Student: The target is a LysR family transcriptional regulator from Cytophagaceae, possibly just one domain of it: MLLRQLEYIIAVDTERSFTRAADRCCITQPTLSQQIRCLEAHLNIEIFNRQQVPVVPTLEGQLILEKARGIVAEVRALEQFARQLNRKELAVYNLEAV

The starting design is a minibinder of 89 residues: GLRERLAELSRRVREAADNLAGDSEDVRDVREYVDGFLAAIEAGDADQVDYYQDDVANVFLSVKDPDLVAGIDGILQLMDQAYKTLRAL

Structure prediction before any mutation:
């Protein structure tokens, strides 16, 4: 399971479209669809409804997307914190609190 | 130019859909969606182009036959190039 696969399903949920999500992620639509296929096989869950355009999640997919958004937010927070540790201001103020 | 490339890509999409093996419901659905996609390309209707491309992607996600997976993947590659060419006009 890859972090970018979670970002892709979040983009599809936001755009309600595989095609527009791929554009937003700066990849091709077939690459996006292949990654979603791999993620769904890995989780053994259909995240998106196969029968509908505009694209919508399944009930299980909504729960997976909620978790995925939480994971992506924590990764972004970690990256932001690391950038702050590289700045003089954070290194001065907060090393003891960790 | 871009119009000539779009016409070539449209022809390749049609050929790839026609070359899908068998007569399953999935094959018939892809061919129907490709027909809609090509009509939307000709009309310059970008919203309908997105719609039919997403329809084919839904079939791709559902299909289990490896030969059909490969065939539909090829069609999606050509559709993506055609979509991007249309947007560049």
């Amino acid at each position: 399971m890859l972090l970018r696969q979670l970002e892709y399903i979040i983009a599809v949920d936001t755009e309600r479209s595989f095609t527009r999500a791929a554009d937003r992620c700066c990849i091709t639509q077939p690459t996006l669809s292949q990654q979603i296929r791999c993620l769904e096989a890995h989780l053994n869950i259909e995240i998106f409804n196969r029968q509908q355009v505009p694209v919508v999640p399944t009930l299980e997919g909504q729960l997976i997307l909620e978790k995925a958004r939480g994971i992506v937010a924590e990764v972004r927070a970690l990256e932001q914190f690391a950038r702050q540790l590289n700045r003089k201001e954070l290194a001065v103020y907060n090393l003891e609190a960790v | 130019g871009l119009r000539e490339r779009l016409a070539e890509l449209s022809r390749r999409v049609r050929e790839a859909a026609d070359n899908l093996a068998g007569d399953s419901e999935d094959v018939r659905d892809v061919r129907e969606y490709v027909d809609g996609f090509l009509a939307a390309i000709e009309a310059g209707d970008a919203d309908q182009v997105d719609y039919y491309q997403d329809d084919v992607a839904n079939v791709f996600l559902s299909v289990k036959d490896p030969d059909l997976v490969a065939g539909i993947d090829g069609i999606l590659q050509l559709m993506d190039q055609a979509y991007k060419t249309l947007r560049a006009l």

How does it sit on the target?

Tutor: Mainly through its third and fourth helices. On helix 3, the binder's Asp54 hydrogen-bonds to the target's Ser17 and Thr19 and to the backbone of Phe18 and Thr19. Further along, its Phe60 and Leu61 cover a patch including the target's Phe18, Ile36 and Arg37. Helix 4 crosses the target's Pro30, and the binder's Asp50 and Arg87 form salt bridges with the target's Arg20 and Asp23, respectively. These structures, and every verdict on stronger, weaker or unchanged binding, are computed rather than measured.

Student: Is binding impaired by Val63Ile in the binder?

Tutor: No, it's predicted to be preserved, and the starting design remains our reference, the best so far. This loop residue hydrogen-bonds to the target's Arg37 through its backbone, which isoleucine does just as valine does.

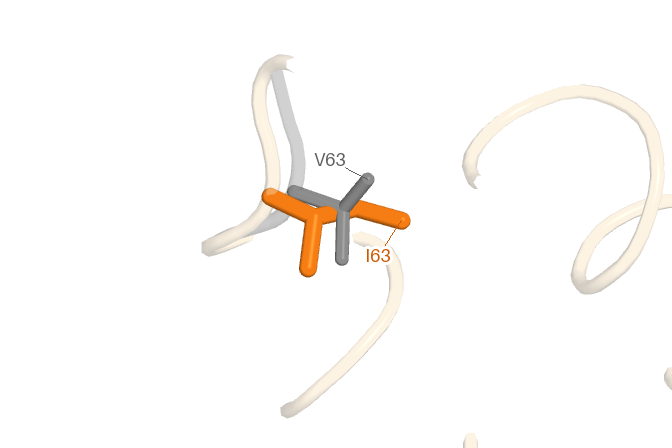
Val63Ile, with the old side chain in gray and the new in orange; target residues are blue in these close-ups, but none is near enough to appear here. The close-ups each come from a single predicted structure, whose polar contacts are dashed; the text goes by what most predictions agree on, which may be fewer bonds.

Student: Would the Leu76Arg variant bind less well than the reference?

Tutor: Yes, far less well in the prediction. Leu76, on helix 4, rests against the target's Pro30, whereas with arginine the binder has no reliable placement. A long, positively charged side chain is probably hard to fit against that nonpolar ring.

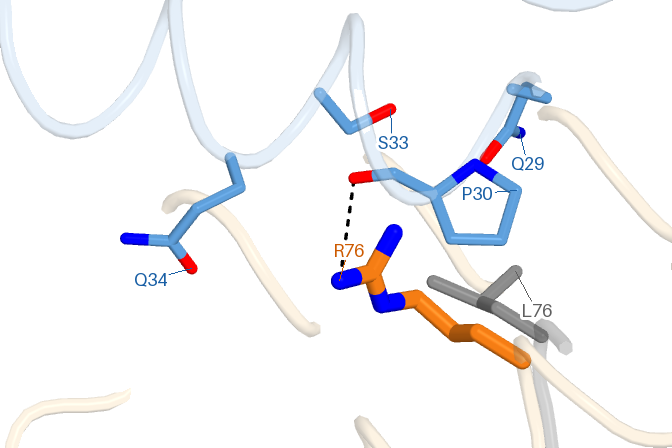
Leu76Arg with the target's Gln29, Pro30, Ser33 and Gln34.

Student: How does Leu61Asp compare with the reference in affinity?

Tutor: Its predicted affinity falls far short. Leu61 nestles among the target's Phe18, Ile36, Arg37 and Arg50, and its backbone hydrogen-bonds to Arg50. With aspartate, no dependable complex emerges. The arginines might seem to invite an acid, but the swap likely removes hydrophobic contact and buries a charge.

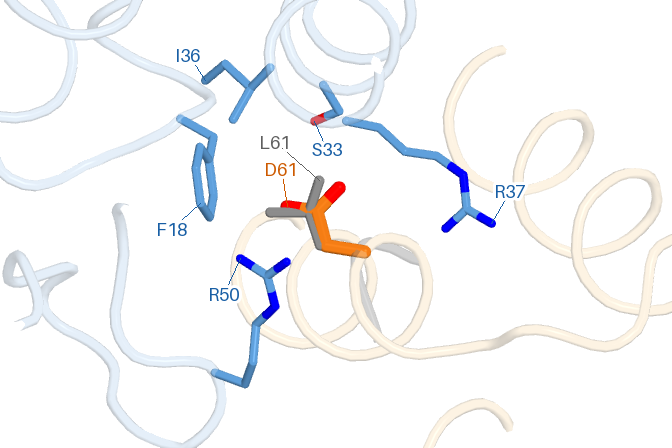
Leu61Asp laid onto the reference's pose, with the target's Phe18, Ile36, Arg37 and Arg50.

Student: How's binding affected by Lys84Ile?

Tutor: Negatively, according to the prediction. Lys84, on helix 4, only grazes the target's Asp23, Ile27 and Thr28, and isoleucine makes no lasting contact. The lysine may offer some attraction to Asp23 even without a salt bridge.

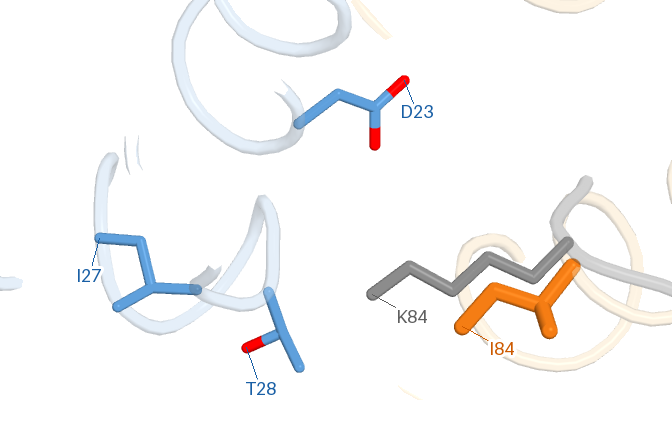
Lys84Ile with the target's Asp23, Ile27 and Thr28.

Student: Is the interaction likely to be reinforced by Gln53Glu?

Tutor: No, it's likely undermined. Gln53, on helix 3, brushes the target's Thr19 and Gln29. Glutamate settles against Gln29, and the binder's Ser62 gains contact with the target's Arg50, so the contacts don't explain the decline. Perhaps another negative charge is unwelcome so near the binder's own Asp50 and Asp54.

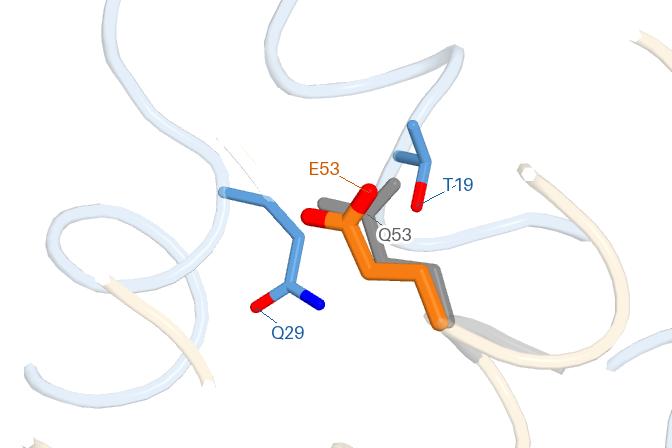
Gln53Glu with the target's Thr19 and Gln29.

Student: Does the Asn58Glu variant lose or gain affinity?

Tutor: It's predicted to lose a great deal. Asn58, on helix 3, lies against the target's Arg50 and hydrogen-bonds to the backbone of Gln52. Glutamate gives up both and touches the target's Phe18 instead. The binder's Leu61 also loses its hold on Arg50, and its Asp80 leaves the target's Thr28. A charge here seems to unsettle the surrounding interface.

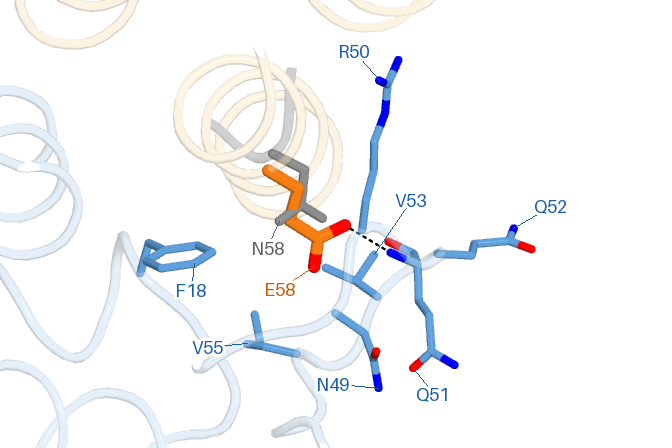
Asn58Glu with the target's Phe18, Arg50, Gln52 and their neighbors.

Student: Is binding impaired by Leu61Pro?

Tutor: Yes, severely in the model, which can't place this variant with confidence. Proline is nonpolar, but probably too short to reach across the target's Phe18 and Ile36 as leucine does. It may also distort the end of helix 3, where the binder's backbone bonds to the target's Arg50.

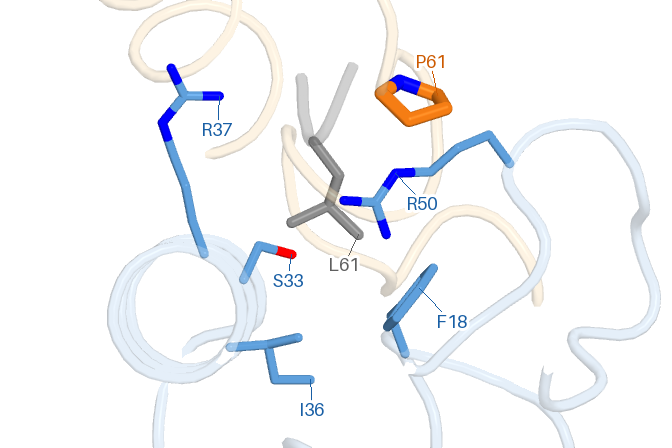
Leu61Pro laid onto the reference's pose, with the target's Phe18, Ile36, Arg37 and Arg50.

Student: Would Lys84Leu bind less well than the reference?

Tutor: Yes, it's expected to bind much less well. Like isoleucine, leucine trades lysine's light touch on the target's Asp23, Ile27 and Thr28 for no stable contact. Both remove a positive charge near Asp23, a plausible shared cause, though the contacts don't show why leucine costs so much.

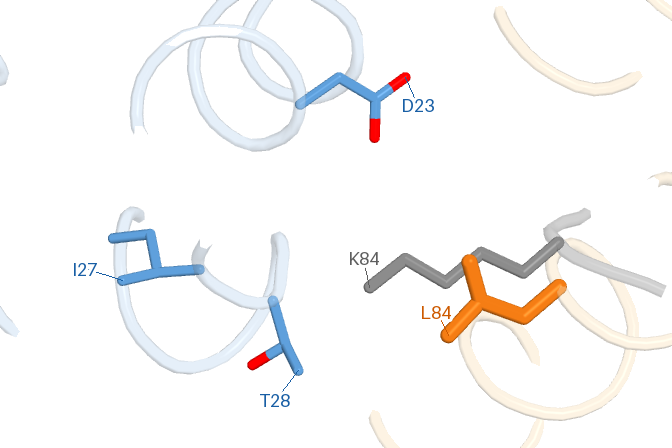
Lys84Leu with the target's Asp23, Ile27 and Thr28.

Student: How does Leu76Lys compare with the reference?

Tutor: It falls well short in predicted affinity. Where leucine meets the target's Pro30, lysine leaves the binder without a trustworthy position, as arginine does. Together they suggest that this spot rejects long, positive side chains.

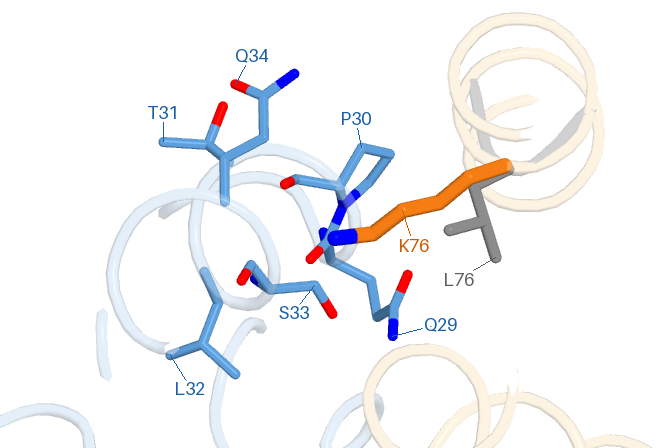
Leu76Lys laid onto the reference's pose, with target residues Gln29 through Gln34.

Student: How's binding affected by Gln77Arg?

Tutor: It isn't, really, as far as the prediction goes, so the reference stays. Glutamine and arginine both lean on the target's Pro30. Being one step further around helix 4 than the binder's Leu76 may let this side chain keep its charge in water.

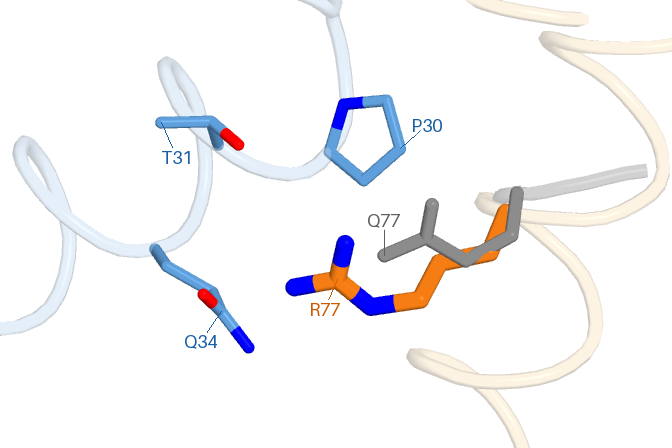
Gln77Arg with the target's Pro30, Thr31 and Gln34.

Student: Is the interaction likely to be reinforced by Asp55Phe?

Tutor: Yes, likely reinforced, and this design becomes the reference. Asp55, on helix 3, hardly reaches the target's Val53, while phenylalanine sits against it. Valine has nothing to offer a carboxylate, so the gain plausibly comes from giving it a hydrophobic partner.

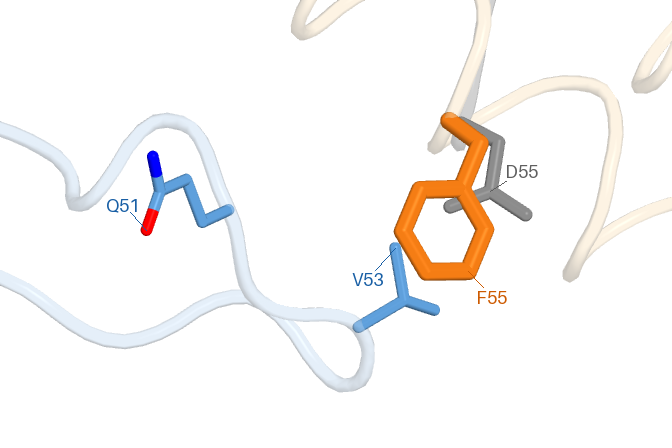
Asp55Phe with the target's Gln51 and Val53.

Student: With Phe55 carried forward, does Leu76Asn lose or gain affinity?

Tutor: Neither, by the prediction, so we keep leucine. Asparagine still contacts the target's Pro30, although the binder's Gln53 slips off the target's Thr19, which it touches in the new reference. Position 76 apparently needn't be hydrophobic: a compact, neutral side chain serves where the long, positive ones don't.

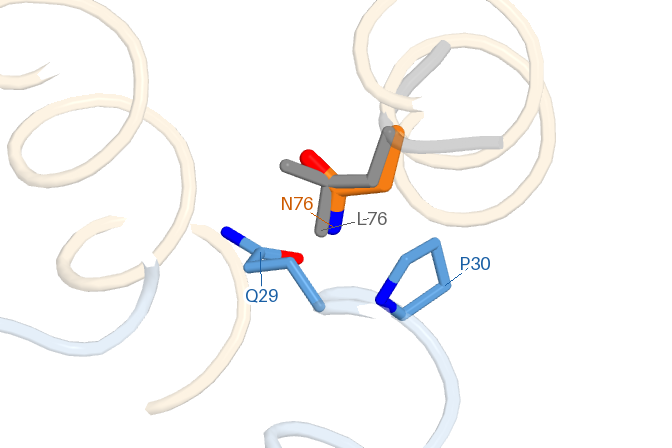
Leu76Asn with the target's Gln29 and Pro30.

Student: Is binding impaired by Asn58Ile?

Tutor: No, modelled binding is preserved, and the reference stands. Isoleucine keeps the contact with the target's Arg50 but loses the hydrogen bond to the Gln52 backbone. Meanwhile the binder's Phe55 picks up the target's Gln52, and its Gln53 leaves the target's Thr19. That hydrogen bond thus looks dispensable, and glutamate's trouble more likely lies in its charge or the lost Arg50 contacts.

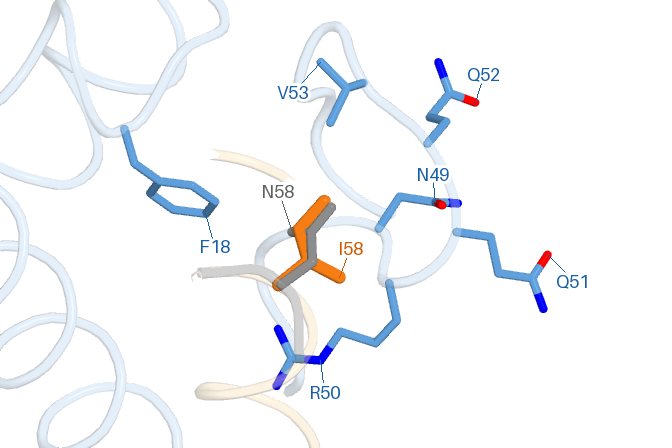
Asn58Ile with the target's Phe18, Arg50, Gln52 and their neighbors.

Student: Would Phe60Thr bind less well than the reference?

Tutor: Yes, the prediction is far weaker binding. Phe60, on helix 3, spreads over the target's Ser33, Gln34 and Arg37, with a backbone hydrogen bond to Arg37. Threonine has only a hydrogen bond to Arg37. The binder's Val63 and Val69 also lose that arginine, and its Gln77 loses the target's Pro30. New links do form, from the binder's Asn58 to the target's Gln51 backbone and from the binder's Asp73 to Arg37, but they apparently can't replace the ring's broad coverage.

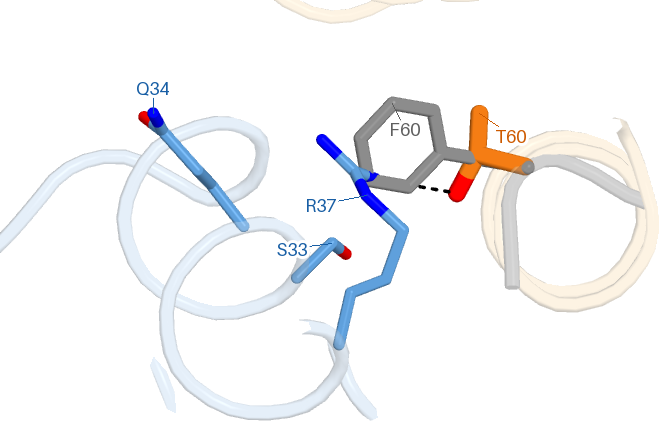
Phe60Thr with the target's Ser33, Gln34 and Arg37.

Student: How does Phe55Leu compare with the reference?

Tutor: It matches the reference closely in predicted affinity, and phenylalanine stays. Leucine covers the target's Val53 too, which suggests that the position needs a sizable hydrophobic group, aromatic or otherwise.

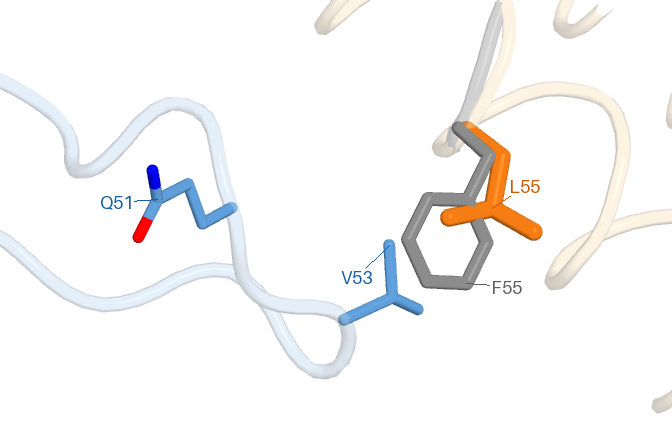
Phe55Leu with the target's Gln51 and Val53.

Student: How's binding affected by Ala57Met?

Tutor: Negatively, in the model. Ala57, on helix 3, faces the target's Phe18, and methionine extends that contact to Ser33. The binder's Gln53 gains a hydrogen bond to the target's Gln29 but leaves Thr19. The binder's Tyr83 settles onto the target's Asp23, while its Leu76 comes off the target's Pro30. That reshuffling suggests crowding in a space suited to alanine.

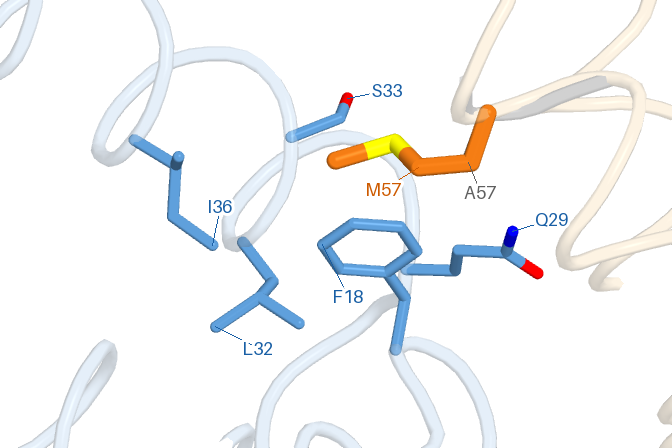
Ala57Met with the target's Phe18, Gln29, Leu32, Ser33 and Ile36.

Student: Is the interaction likely to be reinforced by Asp54Arg?

Tutor: No, it's likely undermined badly, and no convincing binding arrangement remains. Asp54 hydrogen-bonds to the target's Ser17 and Thr19 and to the backbone of Phe18 and Thr19, and lies against Val53 and Val55. A short carboxylate is well suited to accepting bonds from hydroxyls and backbone amides at the start of a helix. Arginine is a bulky donor of opposite charge, and presumably can't fill that role.

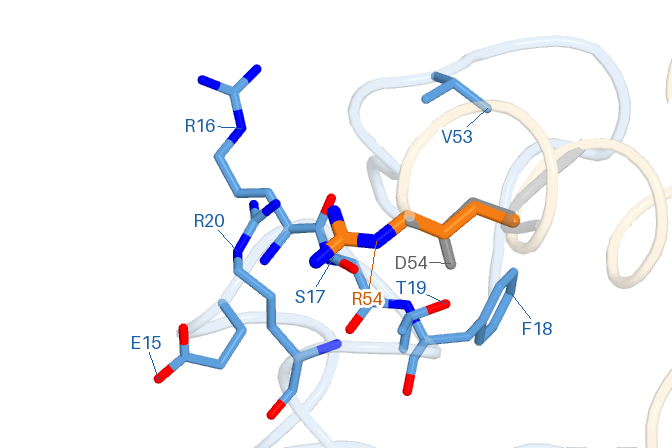
Asp54Arg laid onto the reference's pose, with target residues Glu15 through Arg20 and Val53.

Student: Does Gln53Met lose or gain affinity?

Tutor: It's predicted to gain, and becomes the reference. Methionine keeps glutamine's contact with the target's Thr19 and adds a hydrogen bond to Gln29 through its own backbone. The binder's Tyr83 also moves against the target's Asp23. Given glutamate's poorer showing, a flexible, uncharged side chain that can cover threonine's methyl group seems to suit this spot.

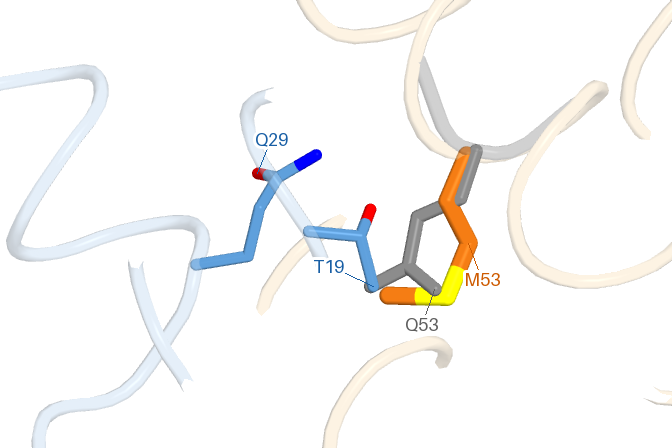
Gln53Met with the target's Thr19 and Gln29.

Student: Which design is best overall?

Tutor: The one carrying Gln53Met + Asp55Phe. It's predicted to bind far better than the starting design, with a confidently modelled interface: GLRERLAELSRRVREAADNLAGDSEDVRDVREYVDGFLAAIEAGDADQVDYYMDFVANVFLSVKDPDLVAGIDGILQLMDQAYKTLRAL

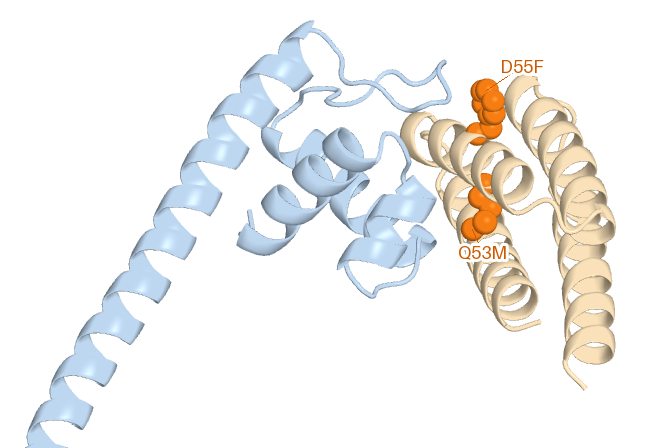
The whole final complex, with the target in pale blue, the binder in pale orange, and the changed side chains, Met53 and Phe55, as orange spheres.

Student: So what does this target want from a binder?

Tutor: The predictions favor a core on helix 3: Asp54 to accept hydrogen bonds around the target's Ser17 to Thr19, the broad ring of Phe60 over its Ser33, Gln34 and Arg37, and the hydrophobic Leu61 against its Phe18 and Ile36. Around that core, they favor phenylalanine or leucine at binder position 55 for the target's Val53, methionine at 53 for its Thr19, and a small residue at 57 facing its Phe18.

They also favor neutral side chains at binder positions 58 and 76, and keeping Lys84 near the target's Asp23. Positions 63 and 77 tolerate the substitutions tried. The salt bridges from the binder's Asp50 and Arg87 persist, though their worth is untested.

The changes to avoid, on these predictions, are glutamate at 53 or 58, arginine at 54, lysine or arginine at 76, aspartate or proline at 61, added bulk at 57, a small side chain at 60, and branched hydrophobic residues at 84.